The target is a restriction endonuclease from Aureimonas phyllosphaerae; the sequence shown may be a single domain of it.

Target sequence: MPSDLNLNLDRVTAALRSRRMPVDTEARLQAEIGAVLADMGIPVTAEYRLDQRNRIDFFADGIGIEAKIGGGRLSVWRQLERYAAFPSITALVLVGTVAVPSSISTCGGKPFRHVSVGAGWL

Starting binder, 68 residues: QQLSPEEEDAIARRALREMMDYFDLPGETEEEVLEEAKRDPSLASYYEGAKEHYRQQRLAERRRRAQQ

This is the structural model for those sequences.
């Protein structure tokens, strides 16, 4: 149900925002995201395959979670839009250093949340 | 609830400028970016989402003022 998805999305987003995240490599950022999700007890799949060519860092109950350190804004956005087109994705979370305007709460017509890490952290 | 054509135009311009600034679209005019968005689902998706955000923001402001 959409309301259940919004509650889980809000819980995941809040948990990620509450954790100090390493930003020196994507691998370390991914490891900490995985730890947050494990602490929440939500079934999660790391490196979830959307198809032969597309993999997202984490998948939990329809929520796709992608970690990004660096990368061009349009390139990252196109990647997320591509992921949003998959039926298994019902919401997306971007965790990383790429800025996203607060006006953006959907991606490909699906709920979207941004968790900013790095320079603005602390 | 409906916004005036002038208000819808202001919302569209704000969303368009935000998108152009955010993606740093080189050398393009507003008209060129709008035409590109017709062919690029990623730009279209951003643009429509930003417009909806600012539309709802403006409608919320009107509701608050109407209650005062």

Every structure and every binding outcome described here was predicted by computer, and none was measured in the laboratory.

## Ser45Ala

With Ser45Ala, the binder was predicted to hold the target less firmly than the incumbent, which at this point was the starting design. Binder residue 45 sat on helix 3. The serine side chain had hydrogen-bonded to the target's Glu81 and to the backbone of the target's Gly108. Alanine kept only a slight contact with Glu81, while the binder's Leu43 gained a contact with the target's Leu74. The likely reason for the drop is that alanine has no hydroxyl and could make neither hydrogen bond; the new leucine contact did not make up for that in the prediction. The serine stayed.

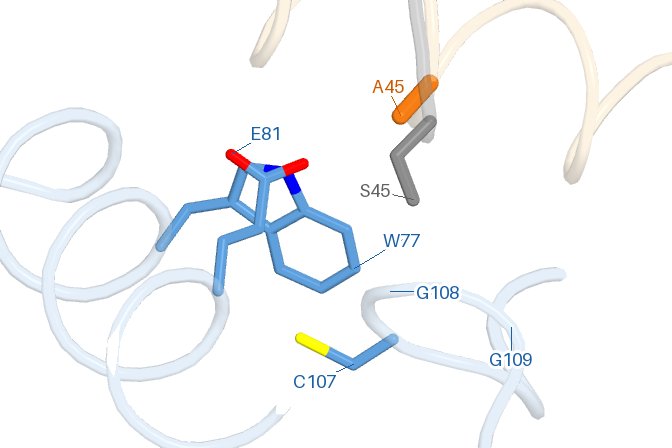
Close-up of Ser45Ala, with the old side chain in gray, the new one in orange, and the target's Trp77, Glu81, Cys107, Gly108 and Gly109 in blue. Only one of the repeated predictions is pictured each time, with dashes for its possible hydrogen bonds; only those that persist from model to model count as bonds in the text.

## Tyr54Leu

Should Tyr54Leu have been adopted, the target would have been held far more weakly, according to the prediction. Tyr54 lay on the binder's helix 3, where it rested against the target's Ser103. For the leucine variant, the model could not place the binder on the target with any confidence, so no new contacts can be read. Leucine lacks both the aromatic ring and the hydroxyl of tyrosine, and a purely greasy side chain probably suited a polar serine less well. The incumbent was unchanged.

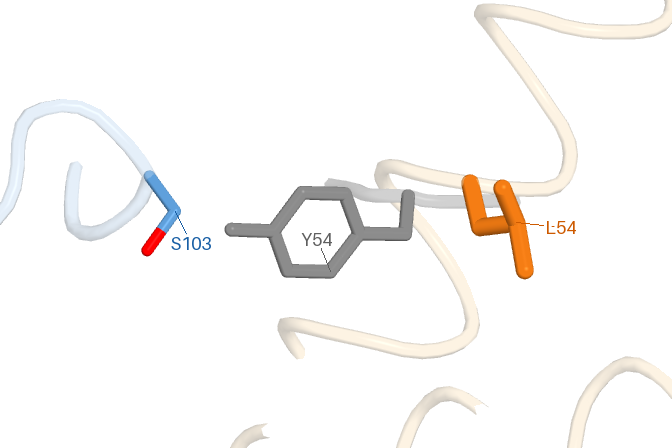
Close-up of Tyr54Leu, the variant laid onto the earlier design's pose, with the target's Ser103.

## Phe23Tyr

Regarding the target, the Phe23Tyr variant was predicted to be a far worse binder than the incumbent. Phe23, on the binder's helix 1, had made contact with three target residues: Arg73, Leu74 and Trp77. With tyrosine there, the predicted placement became unreliable, and those contacts could no longer be counted on. The two side chains differ by a single hydroxyl, so the plausible inference is that this largely nonpolar contact had little tolerance for an added polar group. Phenylalanine was kept.

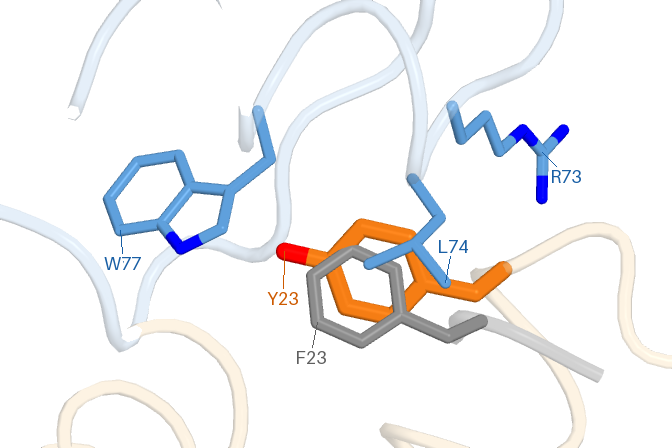
Close-up of Phe23Tyr, with the target's Arg73, Leu74 and Trp77.

## Tyr22Lys

With Tyr22Lys in place, the binder appeared in the prediction to underperform the incumbent by a wide margin. Tyr22 was the neighbor of Phe23 on helix 1 and one of the busiest binder residues. Its side chain touched the target's Arg73, Ala99, Val100 and Pro101 and hydrogen-bonded to the backbone of Ala99, while its own backbone hydrogen-bonded to Arg73. The lysine variant yielded no trustworthy pose. Lysine has no aromatic ring and brings a positive charge close to the target's Arg73, also positive, which probably counted against it. The tyrosine stayed.

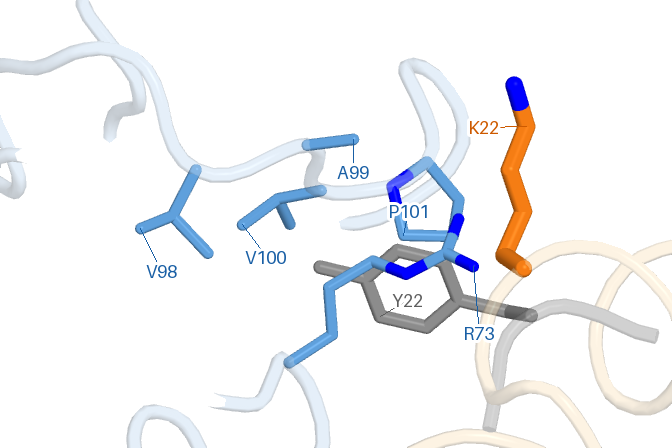
Close-up of Tyr22Lys, with the target's Arg73, Val98, Ala99, Val100 and Pro101.

## Arg14Gln/Tyr22Ile/Tyr46Phe/Ala50Glu

With Arg14Gln/Tyr22Ile/Tyr46Phe/Ala50Glu, the binder was predicted to hold the target far less firmly. Positions 14 and 22 were on the binder's helix 1, and positions 46 and 50 on helix 3. Before the change, Arg14 had no lasting contact with the target, and Ala50 met the target's Ile104 only lightly. Tyr46 rested on the target's Trp77 and Ile104, and Tyr22 made the many contacts already described. The variant's pose was too uncertain to show what replaced them. Isoleucine at 22 could not have supplied the tyrosine's ring or its side-chain hydrogen bond, which may have contributed, but the four mutations came together and the loss cannot be assigned to any one. None was carried forward.

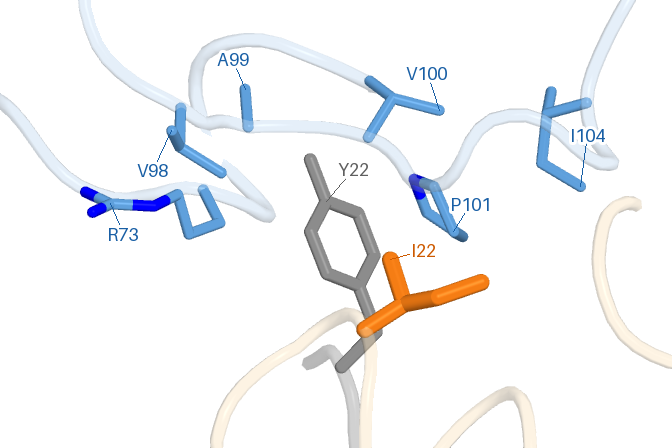
Close-up of Tyr22Ile from this variant, with the target's Arg73, Val98, Ala99, Val100, Pro101 and Ile104.

## Glu28Gln

Should Glu28Gln be adopted, the target would be held more tightly, the prediction indicated. Binder residue 28 was in the loop after helix 1, and it had no steady contact with the target either before or after the change. The mutation removed a negative charge while keeping a side chain of similar size. Nothing in the contacts explains the gain, and whether the lost charge was responsible cannot be told from this variant. Glu28Gln was carried forward, and the design containing it became the incumbent.

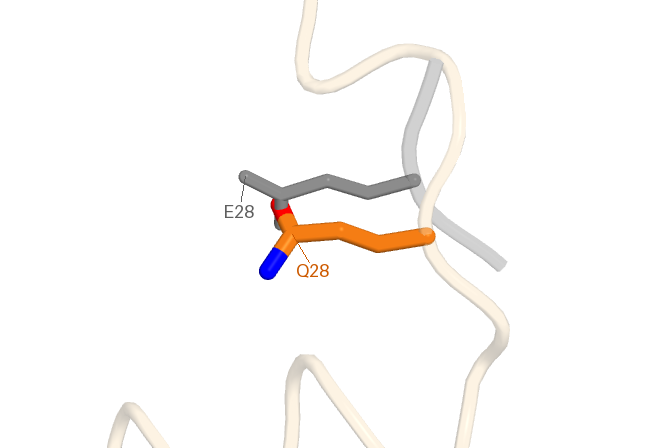
Close-up of Glu28Gln, where no target residue is close enough to be drawn.

## Phe23Ile/Asp40Glu/Gly49Phe/His53Trp

Regarding the target, the Phe23Ile/Asp40Glu/Gly49Phe/His53Trp variant was predicted to be a far worse binder than the incumbent. In the incumbent, the binder's Phe23 held its place against Arg73, Leu74 and Trp77 of the target. Asp40, in the loop before helix 3, formed a salt bridge with the target's Arg78. On helix 3, Gly49 grazed the target's Ser103 and Thr106, and His53 touched Ser103. None of these contacts could be confirmed in the variant, whose pose was unreliable. Two of the changes put much larger side chains on helix 3, and crowding there is one possible cause. Since all four mutations arrived at once, their effects cannot be separated. The incumbent remained.

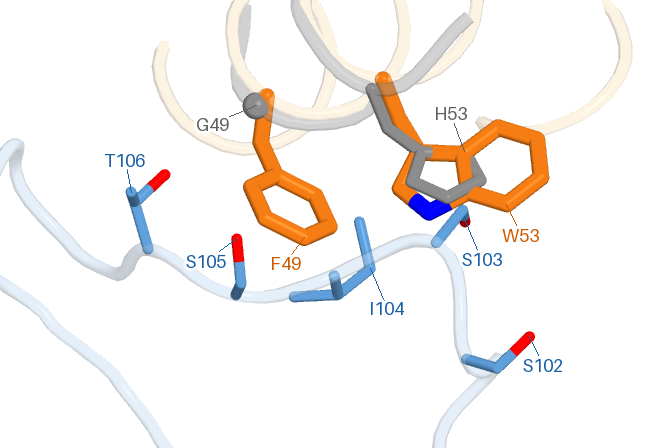
Close-up of Gly49Phe and His53Trp, the variant laid onto the earlier design's pose, with the target's Ser102, Ser103, Ile104, Ser105 and Thr106.

## Phe23Trp

With Phe23Trp in place, the binder appeared in the prediction to fall far short of the incumbent. This was again the helix 1 position facing the target's Arg73, Leu74 and Trp77. Tryptophan is aromatic, like phenylalanine, yet the model gave no dependable placement for the variant. Its side chain is bulkier and carries a polar NH group, so the inference is that an aromatic ring alone was not enough: size and polarity seemed to matter too. Phe23 was retained.

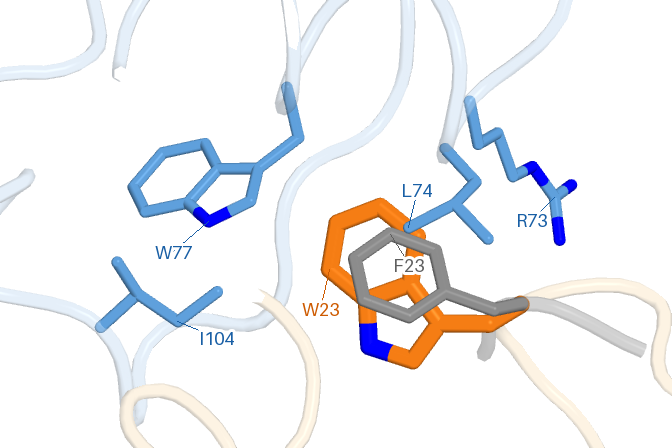
Close-up of Phe23Trp, with the target's Arg73, Leu74, Trp77 and Ile104.

## Ser42Ile

With Ser42Ile, the binder was predicted to hold the target far less firmly. Ser42 was near the start of the binder's helix 3. Its backbone hydrogen-bonded to the target's Trp77, and the residue also lay against the target's Arg78 and Glu81. Once isoleucine was introduced, the pose could no longer be trusted. Isoleucine is considerably larger than serine and branched close to the backbone, so it probably did not fit well at such a close contact. Serine stayed in the incumbent.

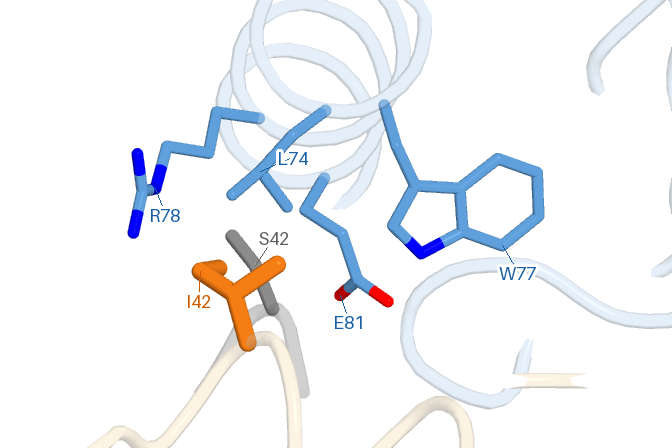
Close-up of Ser42Ile, with the target's Leu74, Trp77, Arg78 and Glu81.

## Glu18Asp

Should Glu18Asp have been adopted, the target would have been held more weakly, by the model's estimate. Glu18, on the binder's helix 1, had touched the target's Pro101 and hydrogen-bonded to its Ser103. Aspartate kept the negative charge but made no steady contact with the target, and the binder's Tyr54 also lost its contact with Ser103. Aspartate is one carbon shorter than glutamate, so the simplest inference is that it did not reach as far. The longer side chain was kept.

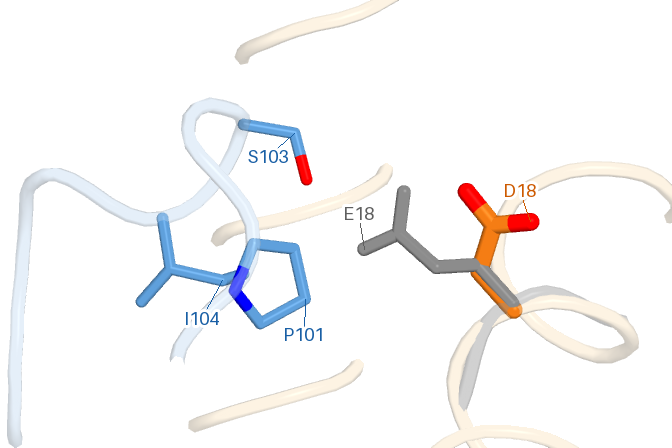
Close-up of Glu18Asp, with the target's Pro101, Ser103 and Ile104.

## Ser45Ala again

Regarding the target, the Ser45Ala variant was predicted to be a far worse binder than the incumbent, which now carried Glu28Gln. In this version of the design, the binder's Ser45 hydrogen-bonded to the backbone of the target's Gly108, with no hydrogen bond to Glu81 listed. With alanine, the modelled pose was not dependable. The direction matched the earlier result from the starting design, though the drop was larger. The same inference serves both: alanine cannot replace the serine's hydrogen bond. Serine remained.

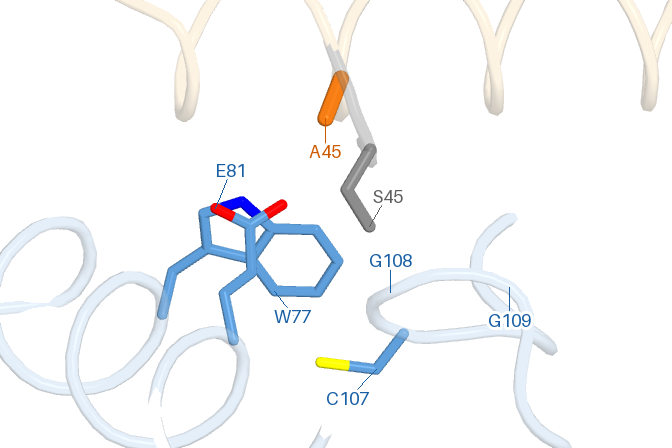
Close-up of Ser45Ala, with the target's Trp77, Glu81, Cys107, Gly108 and Gly109.

## Gly49Ala

With Gly49Ala in place, the binder appeared in the prediction to outbind the incumbent. Gly49, on the binder's helix 3, had only grazed the target's Ser103 and Thr106. Alanine made fuller contact with the target's Ile104 and Thr106. There were losses as well: the binder's Glu18 no longer touched Pro101, and Tyr54 no longer touched Ser103. A plausible reading is that the added methyl group filled a little space beside Ile104 and Thr106, and that this outweighed the losses. Gly49Ala was carried forward alongside Glu28Gln in a new incumbent.

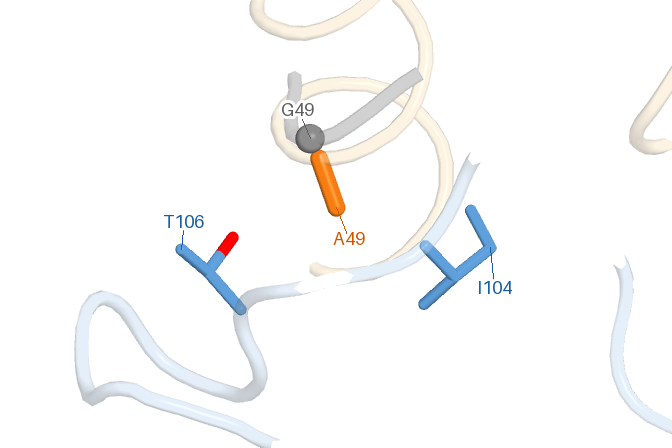
Close-up of Gly49Ala, with the target's Ile104 and Thr106.

## Tyr46Phe

With Tyr46Phe, the binder was predicted to hold the target about as firmly as the incumbent did. Tyr46, on the binder's helix 3, had rested on the target's Trp77 and Ile104. Phenylalanine kept both contacts and added one with the target's Pro101. The tyrosine hydroxyl had no listed hydrogen bond to the target, which may be why its removal cost so little. The mutation had also been part of the earlier four-mutation variant that fared far worse; this result makes it an unlikely sole cause of that loss. The incumbent kept its tyrosine.

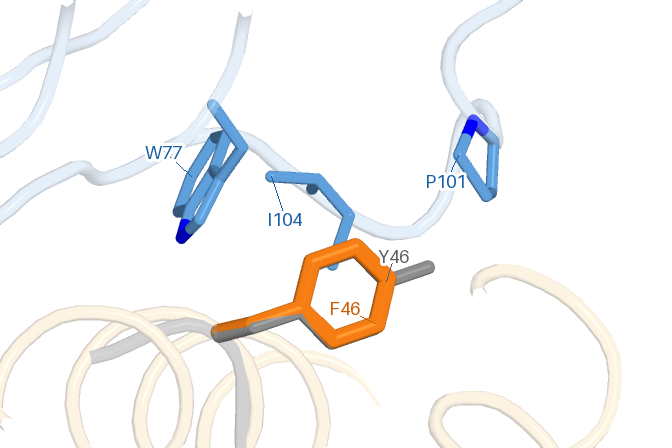
Close-up of Tyr46Phe, with the target's Trp77, Pro101 and Ile104.

## Tyr22Lys/Pro41Met/Ser42Glu/Tyr46Arg

Should Tyr22Lys/Pro41Met/Ser42Glu/Tyr46Arg have been adopted, the target would have been held far more weakly, the prediction suggested. Tyr22 was on the binder's helix 1, and the other three positions were on helix 3. Pro41 had met the target's Glu81 only lightly, while Tyr22, Ser42 and Tyr46 all made the fuller contacts described above. No reliable pose emerged. Tyr22Lys alone had already been predicted to be very costly in the starting design, so it may well have contributed here, but this variant does not show what the other three did. All four were dropped.

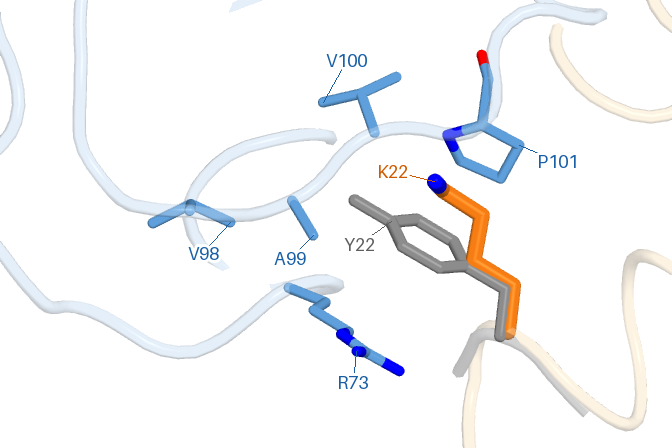
Close-up of Tyr22Lys from this variant, laid onto the earlier design's pose, with the target's Arg73, Val98, Ala99, Val100 and Pro101.

## Glu7Asp

Regarding the target, the Glu7Asp variant was predicted to be about as good a binder as the incumbent. Binder residue 7, on helix 1, had no steady contact with the target before or after the mutation. The negative charge was kept and the side chain became one carbon shorter. A small, charge-preserving change away from the contacts would be expected to matter little. The incumbent kept its glutamate.

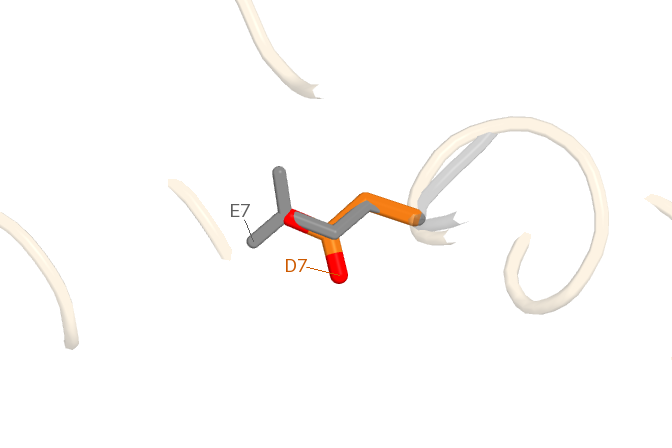
Close-up of Glu7Asp, where no target residue is close enough to be drawn.

## Tyr46Glu

With Tyr46Glu in place, the binder appeared in the prediction to underperform the incumbent heavily. The mutation replaced the helix 3 tyrosine that lay against the target's Trp77 and Ile104, and the model then lost confidence in how the two proteins fitted together. Glutamate has no ring and carries a negative charge, a poor match for two largely nonpolar neighbors. Set beside the near-even result for phenylalanine, this suggests that the aromatic ring mattered here and the hydroxyl did not. Tyrosine stayed.

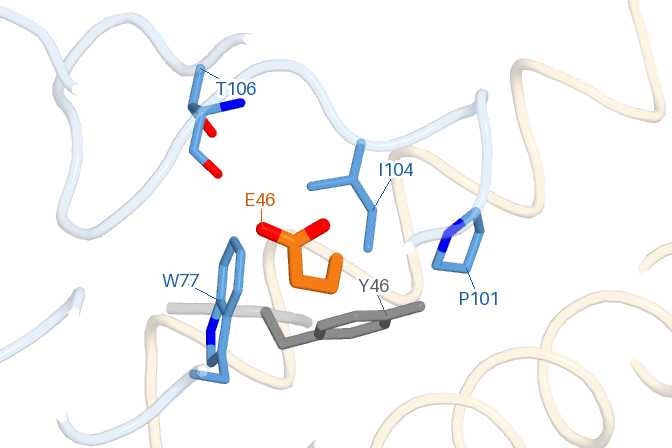
Close-up of Tyr46Glu, with the target's Trp77, Pro101, Ile104 and Thr106.

## Asp40Leu

With Asp40Leu, the binder was predicted to hold the target far less firmly. Asp40, in the loop leading into the binder's helix 3, had formed a salt bridge with the target's Arg78. Leucine only brushed against that arginine. It has no charge with which to pair, and the loss of the salt bridge is the likeliest reason for the large drop. Aspartate was retained.

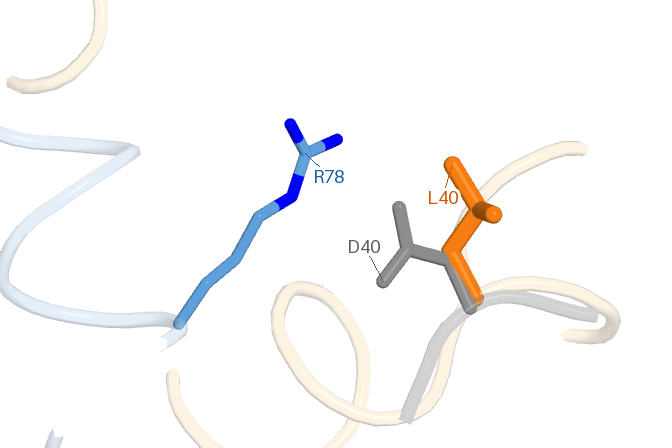
Close-up of Asp40Leu, with the target's Arg78.

## Pro26Glu/Ala37Val/Ser42Ala/Tyr46Phe

Should Pro26Glu/Ala37Val/Ser42Ala/Tyr46Phe be adopted, the target would be held more tightly, as the prediction had it. Position 26, in a loop, and position 37, on the binder's helix 2, had no steady target contact before or after. Ala42 kept everything Ser42 had offered: the backbone hydrogen bond to the target's Trp77 and the contacts with Arg78 and Glu81. Phe46 kept Trp77 and Ile104 and added Pro101. Tyr46Phe alone had been about even with the same incumbent, so it does not readily account for the gain by itself. The contacts do not show which of the other mutations, or which combination, was responsible. All four were carried forward.

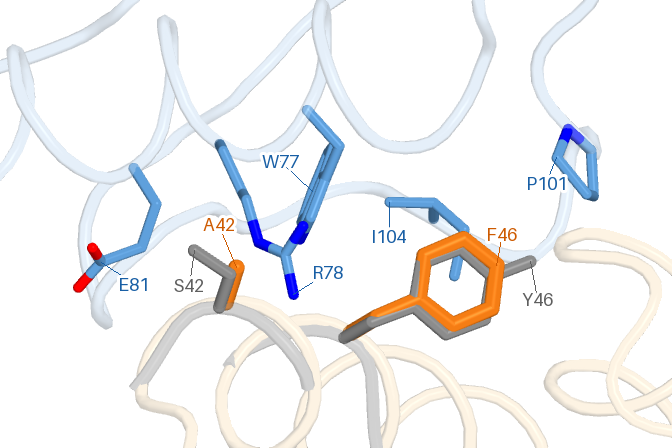
Close-up of Ser42Ala and Tyr46Phe, with the target's Trp77, Arg78, Glu81, Pro101 and Ile104.

## The final design

The last variant was the best overall, and it was predicted to bind far better than the starting design. It combined Glu28Gln, Gly49Ala, Pro26Glu, Ala37Val, Ser42Ala and Tyr46Phe.

Final binder sequence: QQLSPEEEDAIARRALREMMDYFDLEGQTEEEVLEEVKRDPALASFYEAAKEHYRQQRLAERRRRAQQ

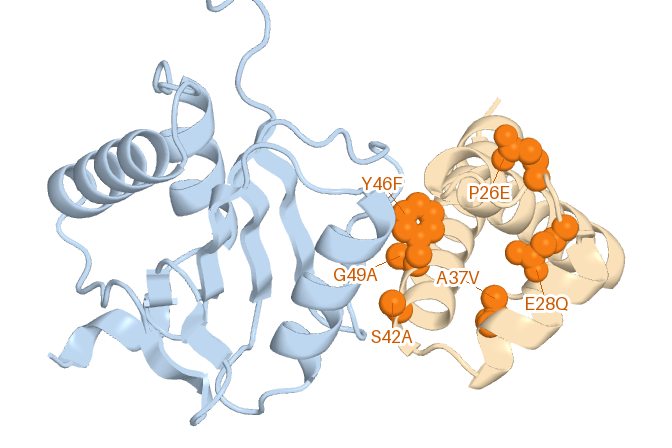
The whole final complex, with the target in pale blue, the binder in pale orange, and the side chains that differ from the start shown as orange spheres.

## What this target wants from a binder

The predictions favored two neighboring aromatic residues on the binder's helix 1. Position 23 called for phenylalanine against the target's Arg73, Leu74 and Trp77; tyrosine and tryptophan each did far worse alone. Position 22 favored tyrosine, which combined broad contact with hydrogen bonding, and lysine was very costly there. Position 46 on helix 3 also favored an aromatic ring, either tyrosine or phenylalanine, and glutamate was to be avoided.

Polar and charged contacts needed equal care. The predictions favored aspartate at 40 to pair with the target's Arg78, serine at 45 to hydrogen-bond with the backbone of Gly108, and glutamate rather than the shorter aspartate at 18 to reach Ser103. Tyrosine at 54 was favored over leucine.

Small residues suited two places on helix 3. Alanine at 49 was favored over glycine. At 42, isoleucine did far worse, while alanine kept the serine's contacts in a variant that improved, though that gain was shared among four mutations. Larger or charged replacements at 49, 50 and 53 appeared only in combinations that failed in the prediction, so their separate effects remain open.

Finally, Glu28Gln was predicted to help without touching the target. Positions away from the interface can therefore be worth changing, even when the contacts offer no explanation.